# Nanobody variants against a Sulfolobaceae RNA-binding protein

The target is an RNA-binding protein from Sulfolobaceae.

Target sequence: MSLRTKGIDAYGHMGWFTVHCRICNRSLRIGIDVVYKCPKCEKKYNAYFCEADKRTLKGKCPYCGSDLVPVI

Starting nanobody, numbered sequentially along the chain: QVQLVESGGGLVQAGGSLRLSCAASGSVSSIPFTGWYRQAPGKERELVAAIRMGDGTEYYADSVKGRFTISRDNAKNTVYLQMNSLKPEDTAVYYCAALSYDSPYNYWGQGTQVTVSS

Modelled complex:
Amino acid sequence: MSLRTKGIDAYGHMGWFTVHCRICNRSLRIGIDVVYKCPKCEKKYNAYFCEADKRTLKGKCPYCGSDLVPVI
Amino acid sequence: QVQLVESGGGLVQAGGSLRLSCAASGSVSSIPFTGWYRQAPGKERELVAAIRMGDGTEYYADSVKGRFTISRDNAKNTVYLQMNSLKPEDTAVYYCAALSYDSPYNYWGQGTQVTVSS
């Protein structure tokens, strides 16, 4: 996976990554926040989505129409 | 490159209607998805309605379903938001935004103010 941001939290814990919701542009921390992605569009379009926008999109990718899946 | 220009905002009484327009210019064939967003003072920006350009699929936030209708005129490269039965809670700056096949970033308009008085 191509990482956009890598950092250490305030307690020195390495291992979280930040992406931005393609719809609302809010920051989402992989491994901490609830994040969804389009498996087909993830790398080309940074197709990550917050929970609220995933719901409004009816769970479908705005680029290709594929089902959005949770990022674990 | 894509440029988006919103128009149609204004002051309206509760129960009234407004129609917003989002005119797109530039590389408009590279837009898969156009949406209307709103941001009220002190609140986060939220998607209220959108249209998927390839197949015309419409999306609505629960708070506006049945009251707002998104549509488009492909000849004018314009997306519309018909806002009916307006409530004071709908008061916000409304932004048009588009995704692009050519960029991981969204294109945004300047915003248009909608104020609904009680």

All structures and binding effects here are computed predictions, not measurements.

## 1. F33P

Phe33 in the nanobody's CDR1 rests against target Ile23, Leu57 and Pro62. With proline there, predicted affinity falls sharply. No reliable binding pose emerges, perhaps because proline both shortens the side chain and constrains the loop backbone.

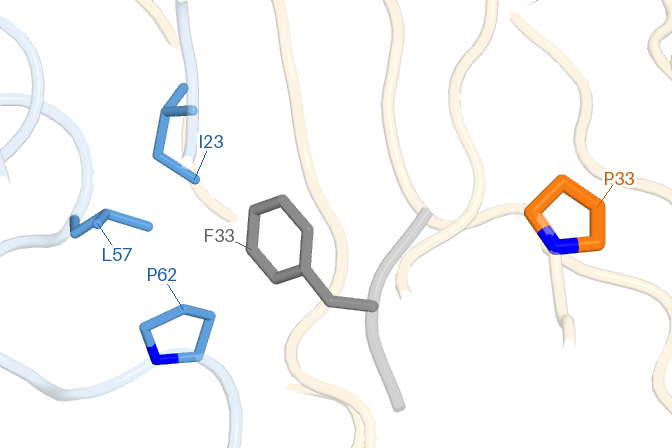
F33P overlaid on the parent's pose near target Ile23, Leu57 and Pro62, with the old side chain gray, the new one orange and target residues blue. Each close-up shows one of several predicted models, with close polar atoms joined by dashes; the discussion ignores those that don't recur across predictions.

## 2. N106T

Asn106 in CDR3 hydrogen-bonds to both the side chain and backbone of target Arg22. The variant ranks better and becomes the parent sequence. Thr106 keeps only the side-chain bond, while binder Pro104 gains contact with target Tyr45, suggesting that threonine lets the loop settle more favorably.

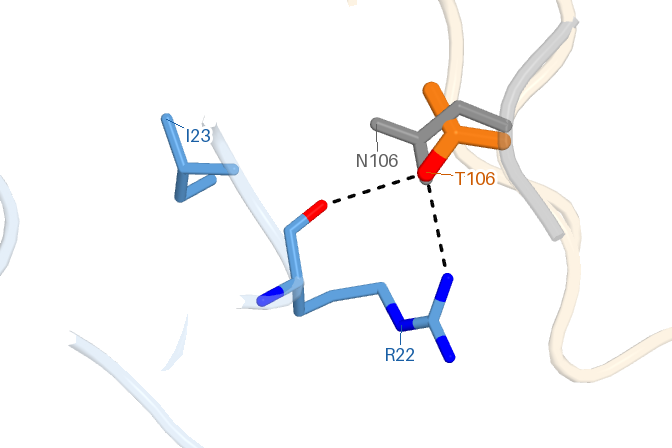
N106T beside target Arg22 and Ile23.

## 3. F33L

This replacement puts leucine in place of the ring that touches target Ile23, Leu57 and Pro62. Predicted affinity is essentially unchanged, and the parent sequence stays. Leu33 reaches only Pro62. Binder Arg52 also loses its hydrogen bond to the backbone of target Cys64, and binder Leu99 leaves target Arg22. A smaller hydrophobic side chain apparently suffices.

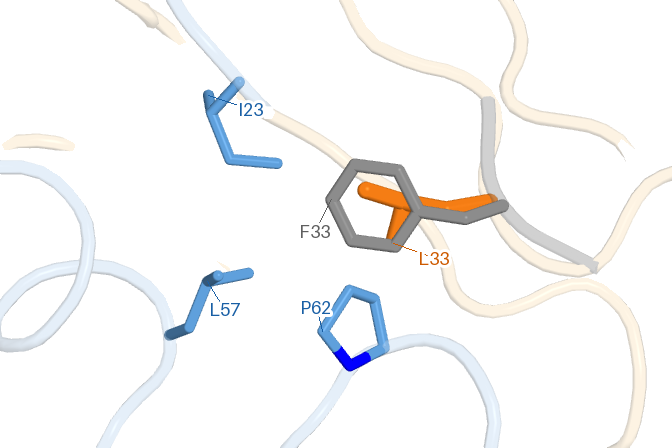
F33L with target Ile23, Leu57 and Pro62.

## 4. L99Y and Y105I

In CDR3, Leu99 lies against target Arg22, Pro62 and Tyr63, while Tyr105 only grazes Arg22. The variant ranks far worse. It has no dependable pose; tyrosine may crowd the space around position 99, though the two effects cannot be separated here.

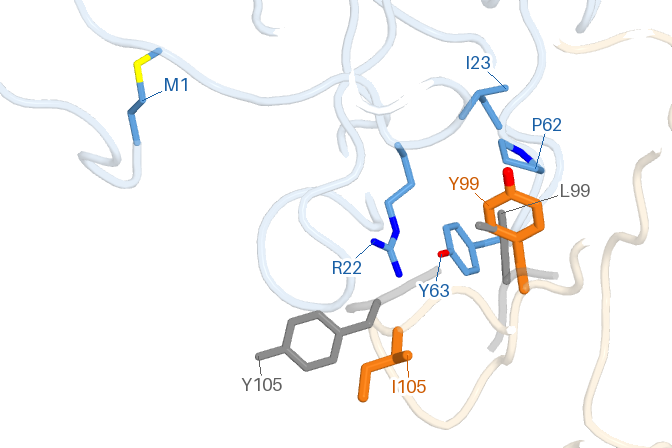
L99Y and Y105I with target Met1, Arg22, Ile23, Pro62 and Tyr63.

## 5. L99N and S103R

Leu99 contacts target Arg22, Pro62 and Tyr63, and nearby Ser103 brushes target Tyr45. Replacing both brings a large decrease in predicted affinity. The binder's placement becomes uncertain. A polar amide may suit the proline and tyrosine rings poorly, or the long, charged Arg103 may interfere.

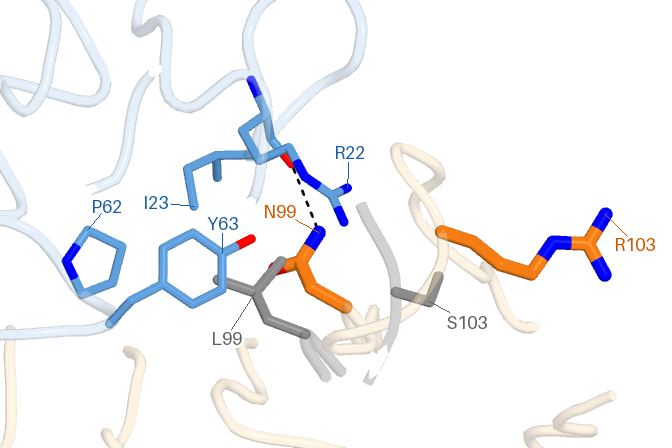
L99N and S103R near target Arg22, Ile23, Pro62 and Tyr63.

## 6. G54F and Y105D

Gly54 in CDR2 has no stable target contact, and Tyr105 sits at the edge of target Arg22. Predicted affinity rises, and both replacements enter the parent sequence. Phe54 now lies against target Cys64, while Asp105 still hardly touches Arg22. Binder Arg52 loses its bond to the Cys64 backbone, and binder Leu99 its contact with Arg22. Added nonpolar packing or a negative charge near the arginine could account for the gain.

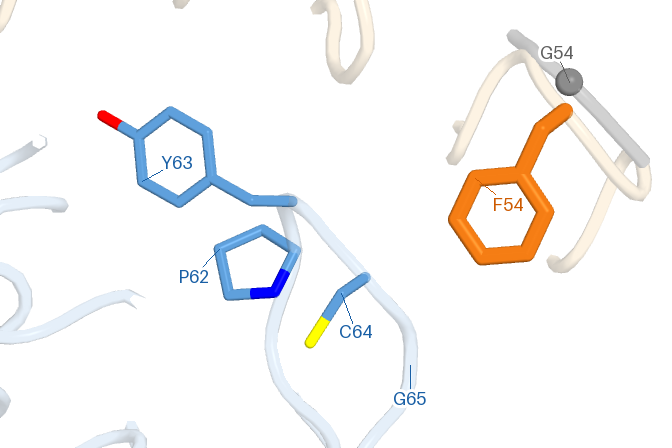
G54F beside target Pro62, Tyr63, Cys64 and Gly65.

## 7. L99V and S103N

Leu99 now rests on target Pro62 and Tyr63, with Ser103 still skimming target Tyr45. This pair ranks much worse than the parent sequence. No convincing pose is found. Valine is hydrophobic but may be too short to reach those rings, although Asn103 could share responsibility.

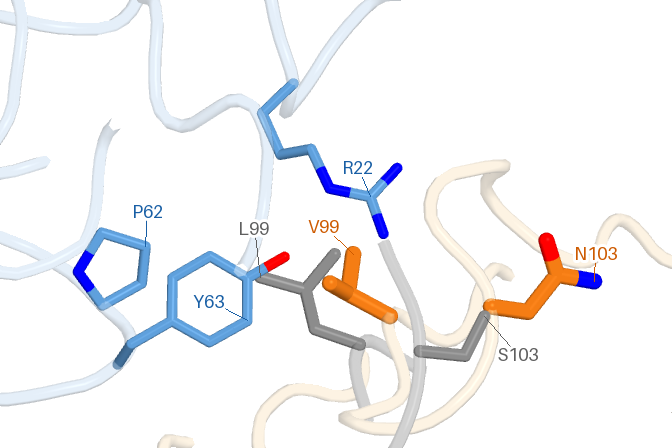
L99V and S103N near target Arg22, Pro62 and Tyr63.

## 8. Y101I

Tyr101 in CDR3 packs against target Tyr63 and hydrogen-bonds to that residue's backbone, while its own backbone bonds to target Tyr45. Predicted affinity falls steeply with isoleucine. The complex has no well-defined pose, probably because isoleucine supplies neither the flat ring nor the hydroxyl.

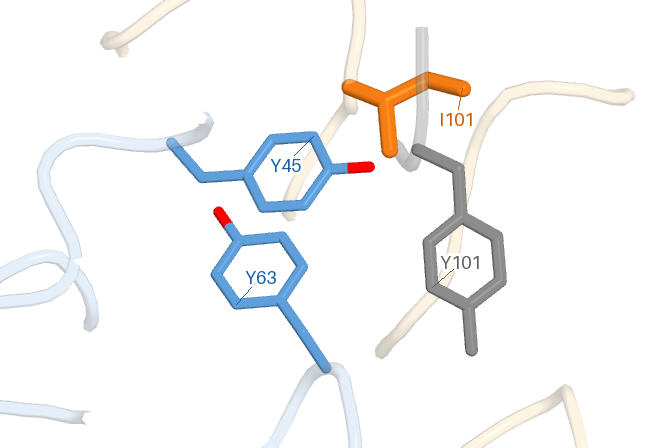
Y101I with target Tyr45 and Tyr63.

## 9. Y59R

Tyr59 in CDR2 covers target Thr56 and Leu57. The arginine variant ranks far worse. Its pose is unreliable, plausibly because a positive charge is a poor match for Leu57 and the neighboring target Arg55 and Lys58.

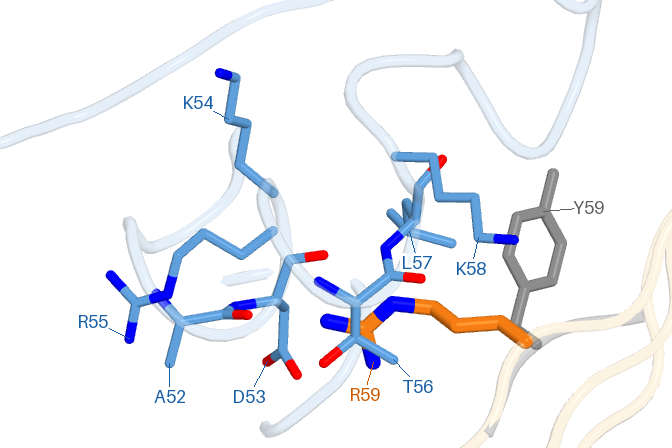
Y59R overlaid on the parent's pose beside target residues Ala52 through Lys58.

## 10. S100R and P104F

In CDR3, Ser100 lightly touches target Tyr45 and Tyr63. Pro104 leans on Tyr45 and bonds through its backbone to target Arg22. Together, the replacements greatly decrease predicted affinity. No pose can be trusted; added bulk at either position, or the loss of proline's rigidity, may disturb the loop.

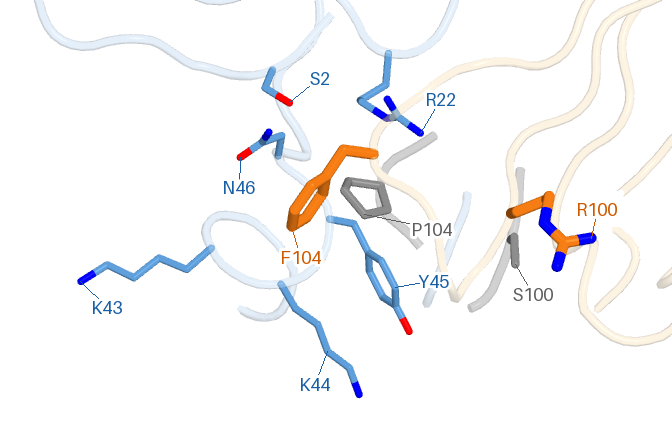
S100R and P104F with target Ser2, Arg22, Lys43, Lys44, Tyr45 and Asn46.

## 11. Y59L

Leucine replaces the tyrosine lying over target Thr56 and Leu57. Predicted affinity increases, making this the new parent sequence. Leu59 packs against target Leu57 and Lys58, while binder Arg52 and Phe54 gain contacts with target Lys60 and Gly65, respectively. A compact, uncharged side chain seems to let CDR2 sit closer.

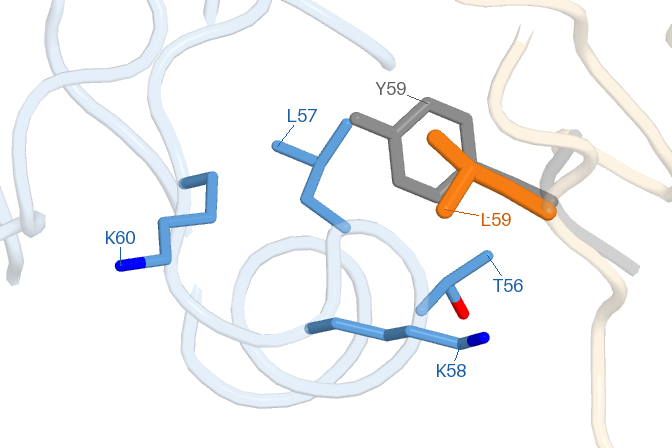
Y59L beside target Thr56, Leu57, Lys58 and Lys60.

## 12. F33L, T34I and S103T

Phe33 touches target Ile23, Leu57 and Pro62, neighboring Thr34 has no steady target contact, and Ser103 grazes target Tyr45. The variant ranks better, and all three replacements are carried forward. Leu33 contacts only Pro62, Ile34 stays off the target, and Thr103 remains marginal. These contacts do not explain the gain, and F33L alone was neutral in an earlier parent.

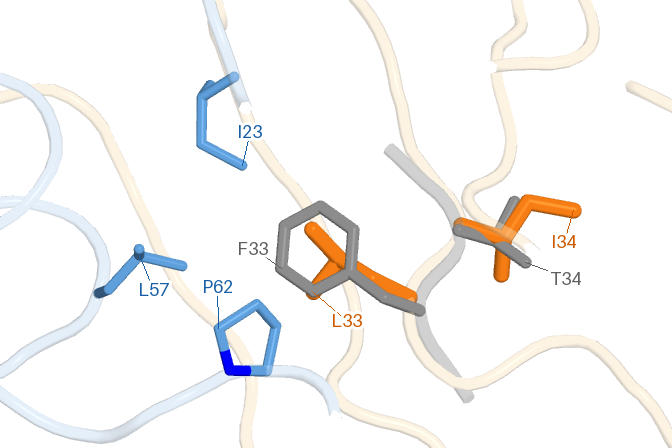
F33L and T34I near target Ile23, Leu57 and Pro62.

## 13. P32F, L33F and Y101F

In CDR1, Pro32 meets target Tyr63 and Leu33 meets target Pro62. Tyr101 packs on Tyr63 and has hydrogen bonds with it and target Tyr45. Predicted affinity falls substantially. Phe32 touches Pro62 and Tyr63, and Phe33 regains target Ile23 and Leu57. Phe101 contacts both tyrosines but makes neither hydrogen bond, and binder Leu99 shifts from Pro62 and Tyr63 to target Arg22. Crowding in CDR1 or the missing hydroxyl may outweigh the added packing.

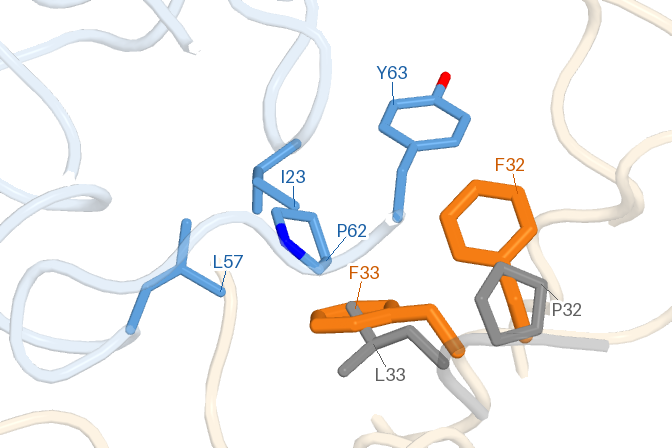
P32F and L33F with target Ile23, Leu57, Pro62 and Tyr63.

## 14. Y101H and T106A

Tyr101 hydrogen-bonds to target Tyr45 and the backbone of target Tyr63, and Thr106 to target Arg22. This variant ranks much worse. His101 touches both tyrosines and bonds to Tyr45, but misses the Tyr63 backbone. Ala106 cannot hydrogen-bond through its side chain, and the backbone bond from binder Asp105 to Arg22 disappears too. Weaker anchoring at either site could be responsible.

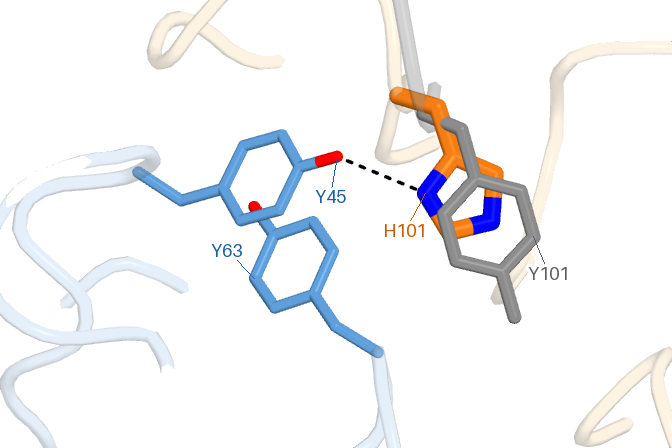
Y101H with target Tyr45 and Tyr63.

## 15. L99Y

Leu99, against target Pro62 and Tyr63, is now replaced on its own. The decrease in predicted affinity is large. No credible pose remains, so tyrosine alone is enough to disrupt the modelled interface, probably through its bulk.

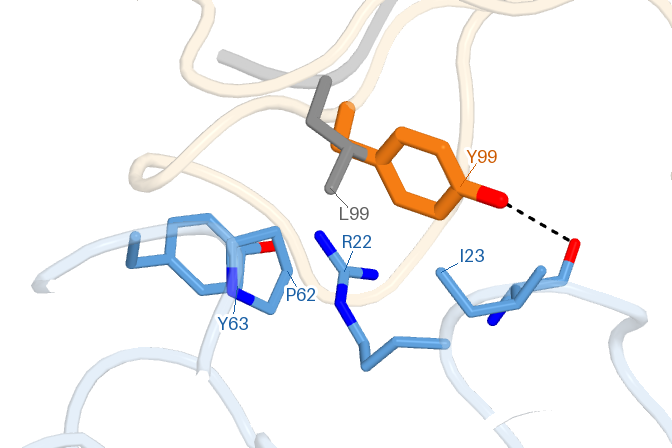
L99Y near target Arg22, Ile23, Pro62 and Tyr63.

## 16. L99M

Methionine takes the place of the leucine touching target Pro62 and Tyr63. The variant ranks worse. Met99 keeps those contacts and also reaches target Arg22 and Ile23. The extra reach brings no benefit, perhaps because a flexible chain fits less snugly than branched leucine.

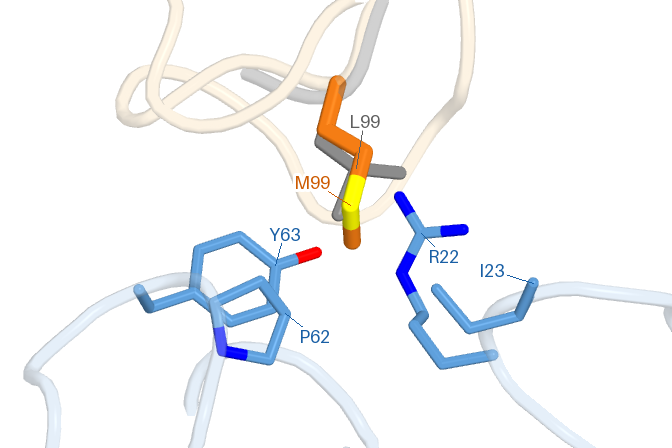
L99M with target Arg22, Ile23, Pro62 and Tyr63.

## 17. R52E and D105Y

Arg52 in CDR2 skims target Leu57, Lys60, Cys61 and Pro62, while the Asp105 backbone bonds to target Arg22. Predicted affinity falls sharply, so the parent sequence stands. Glu52 has no steady contact, Tyr105 only brushes Arg22, and binder Phe54 leaves target Cys64 and Gly65, although binder Thr106 gains a bond to the Arg22 backbone. Arg52 may help position CDR2, but losing the aspartate could also matter.

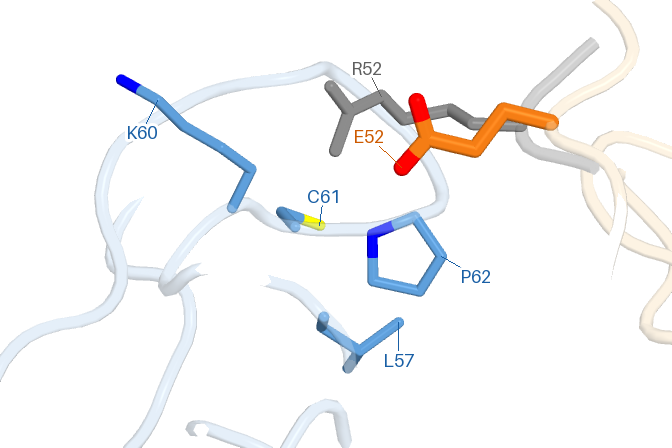
R52E near target Leu57, Lys60, Cys61 and Pro62.

## Final design and what the target favors

The best design is variant 12, which carries F33L, T34I, G54F, Y59L, S103T, Y105D and N106T. It ranks far better than the starting nanobody, and its interface is predicted with confidence.

Final sequence: QVQLVESGGGLVQAGGSLRLSCAASGSVSSIPLIGWYRQAPGKERELVAAIRMFDGTELYADSVKGRFTISRDNAKNTVYLQMNSLKPEDTAVYYCAALSYDTPDTYWGQGTQVTVSS

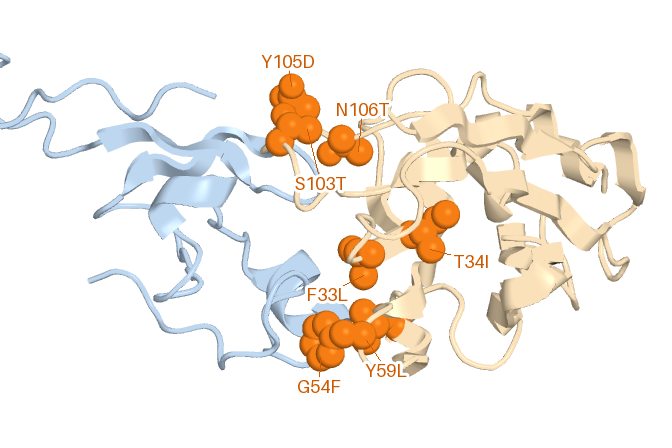
The final complex, with the target pale blue, the binder pale orange and side chains that differ from the start as orange spheres.

The predictions favor close nonpolar packing around target Pro62 and Tyr63, supplied by binder Pro32, Leu33, Leu99 and Tyr101. Leucine is the best residue tried at 99. Tyrosine is preferred at 101, likely because it combines a ring with a hydroxyl that reaches the Tyr63 backbone. Position 33 accepts leucine or phenylalanine.

In CDR2, the predictions favor leucine at 59 against target Leu57 and Lys58. Phe54, adopted together with Asp105, covers target Tyr63, Cys64 and Gly65. Target Arg22 is held by the side chain of Thr106 and the backbones of Pro104 and Asp105, making a small hydroxyl-bearing residue the preferred choice at 106. In the framework, Tyr37 and Leu47 contact target Ile23, and Asp62 forms a salt bridge with target Arg55, though none was varied.

The predictions disfavor proline at 33, arginine at 59, tyrosine or methionine at 99, and isoleucine at 101. Other changes at binder positions 99 and 101, along with bulky residues at 32, 100 and 104 and glutamate at 52, fare poorly only in combinations, so their individual costs remain uncertain.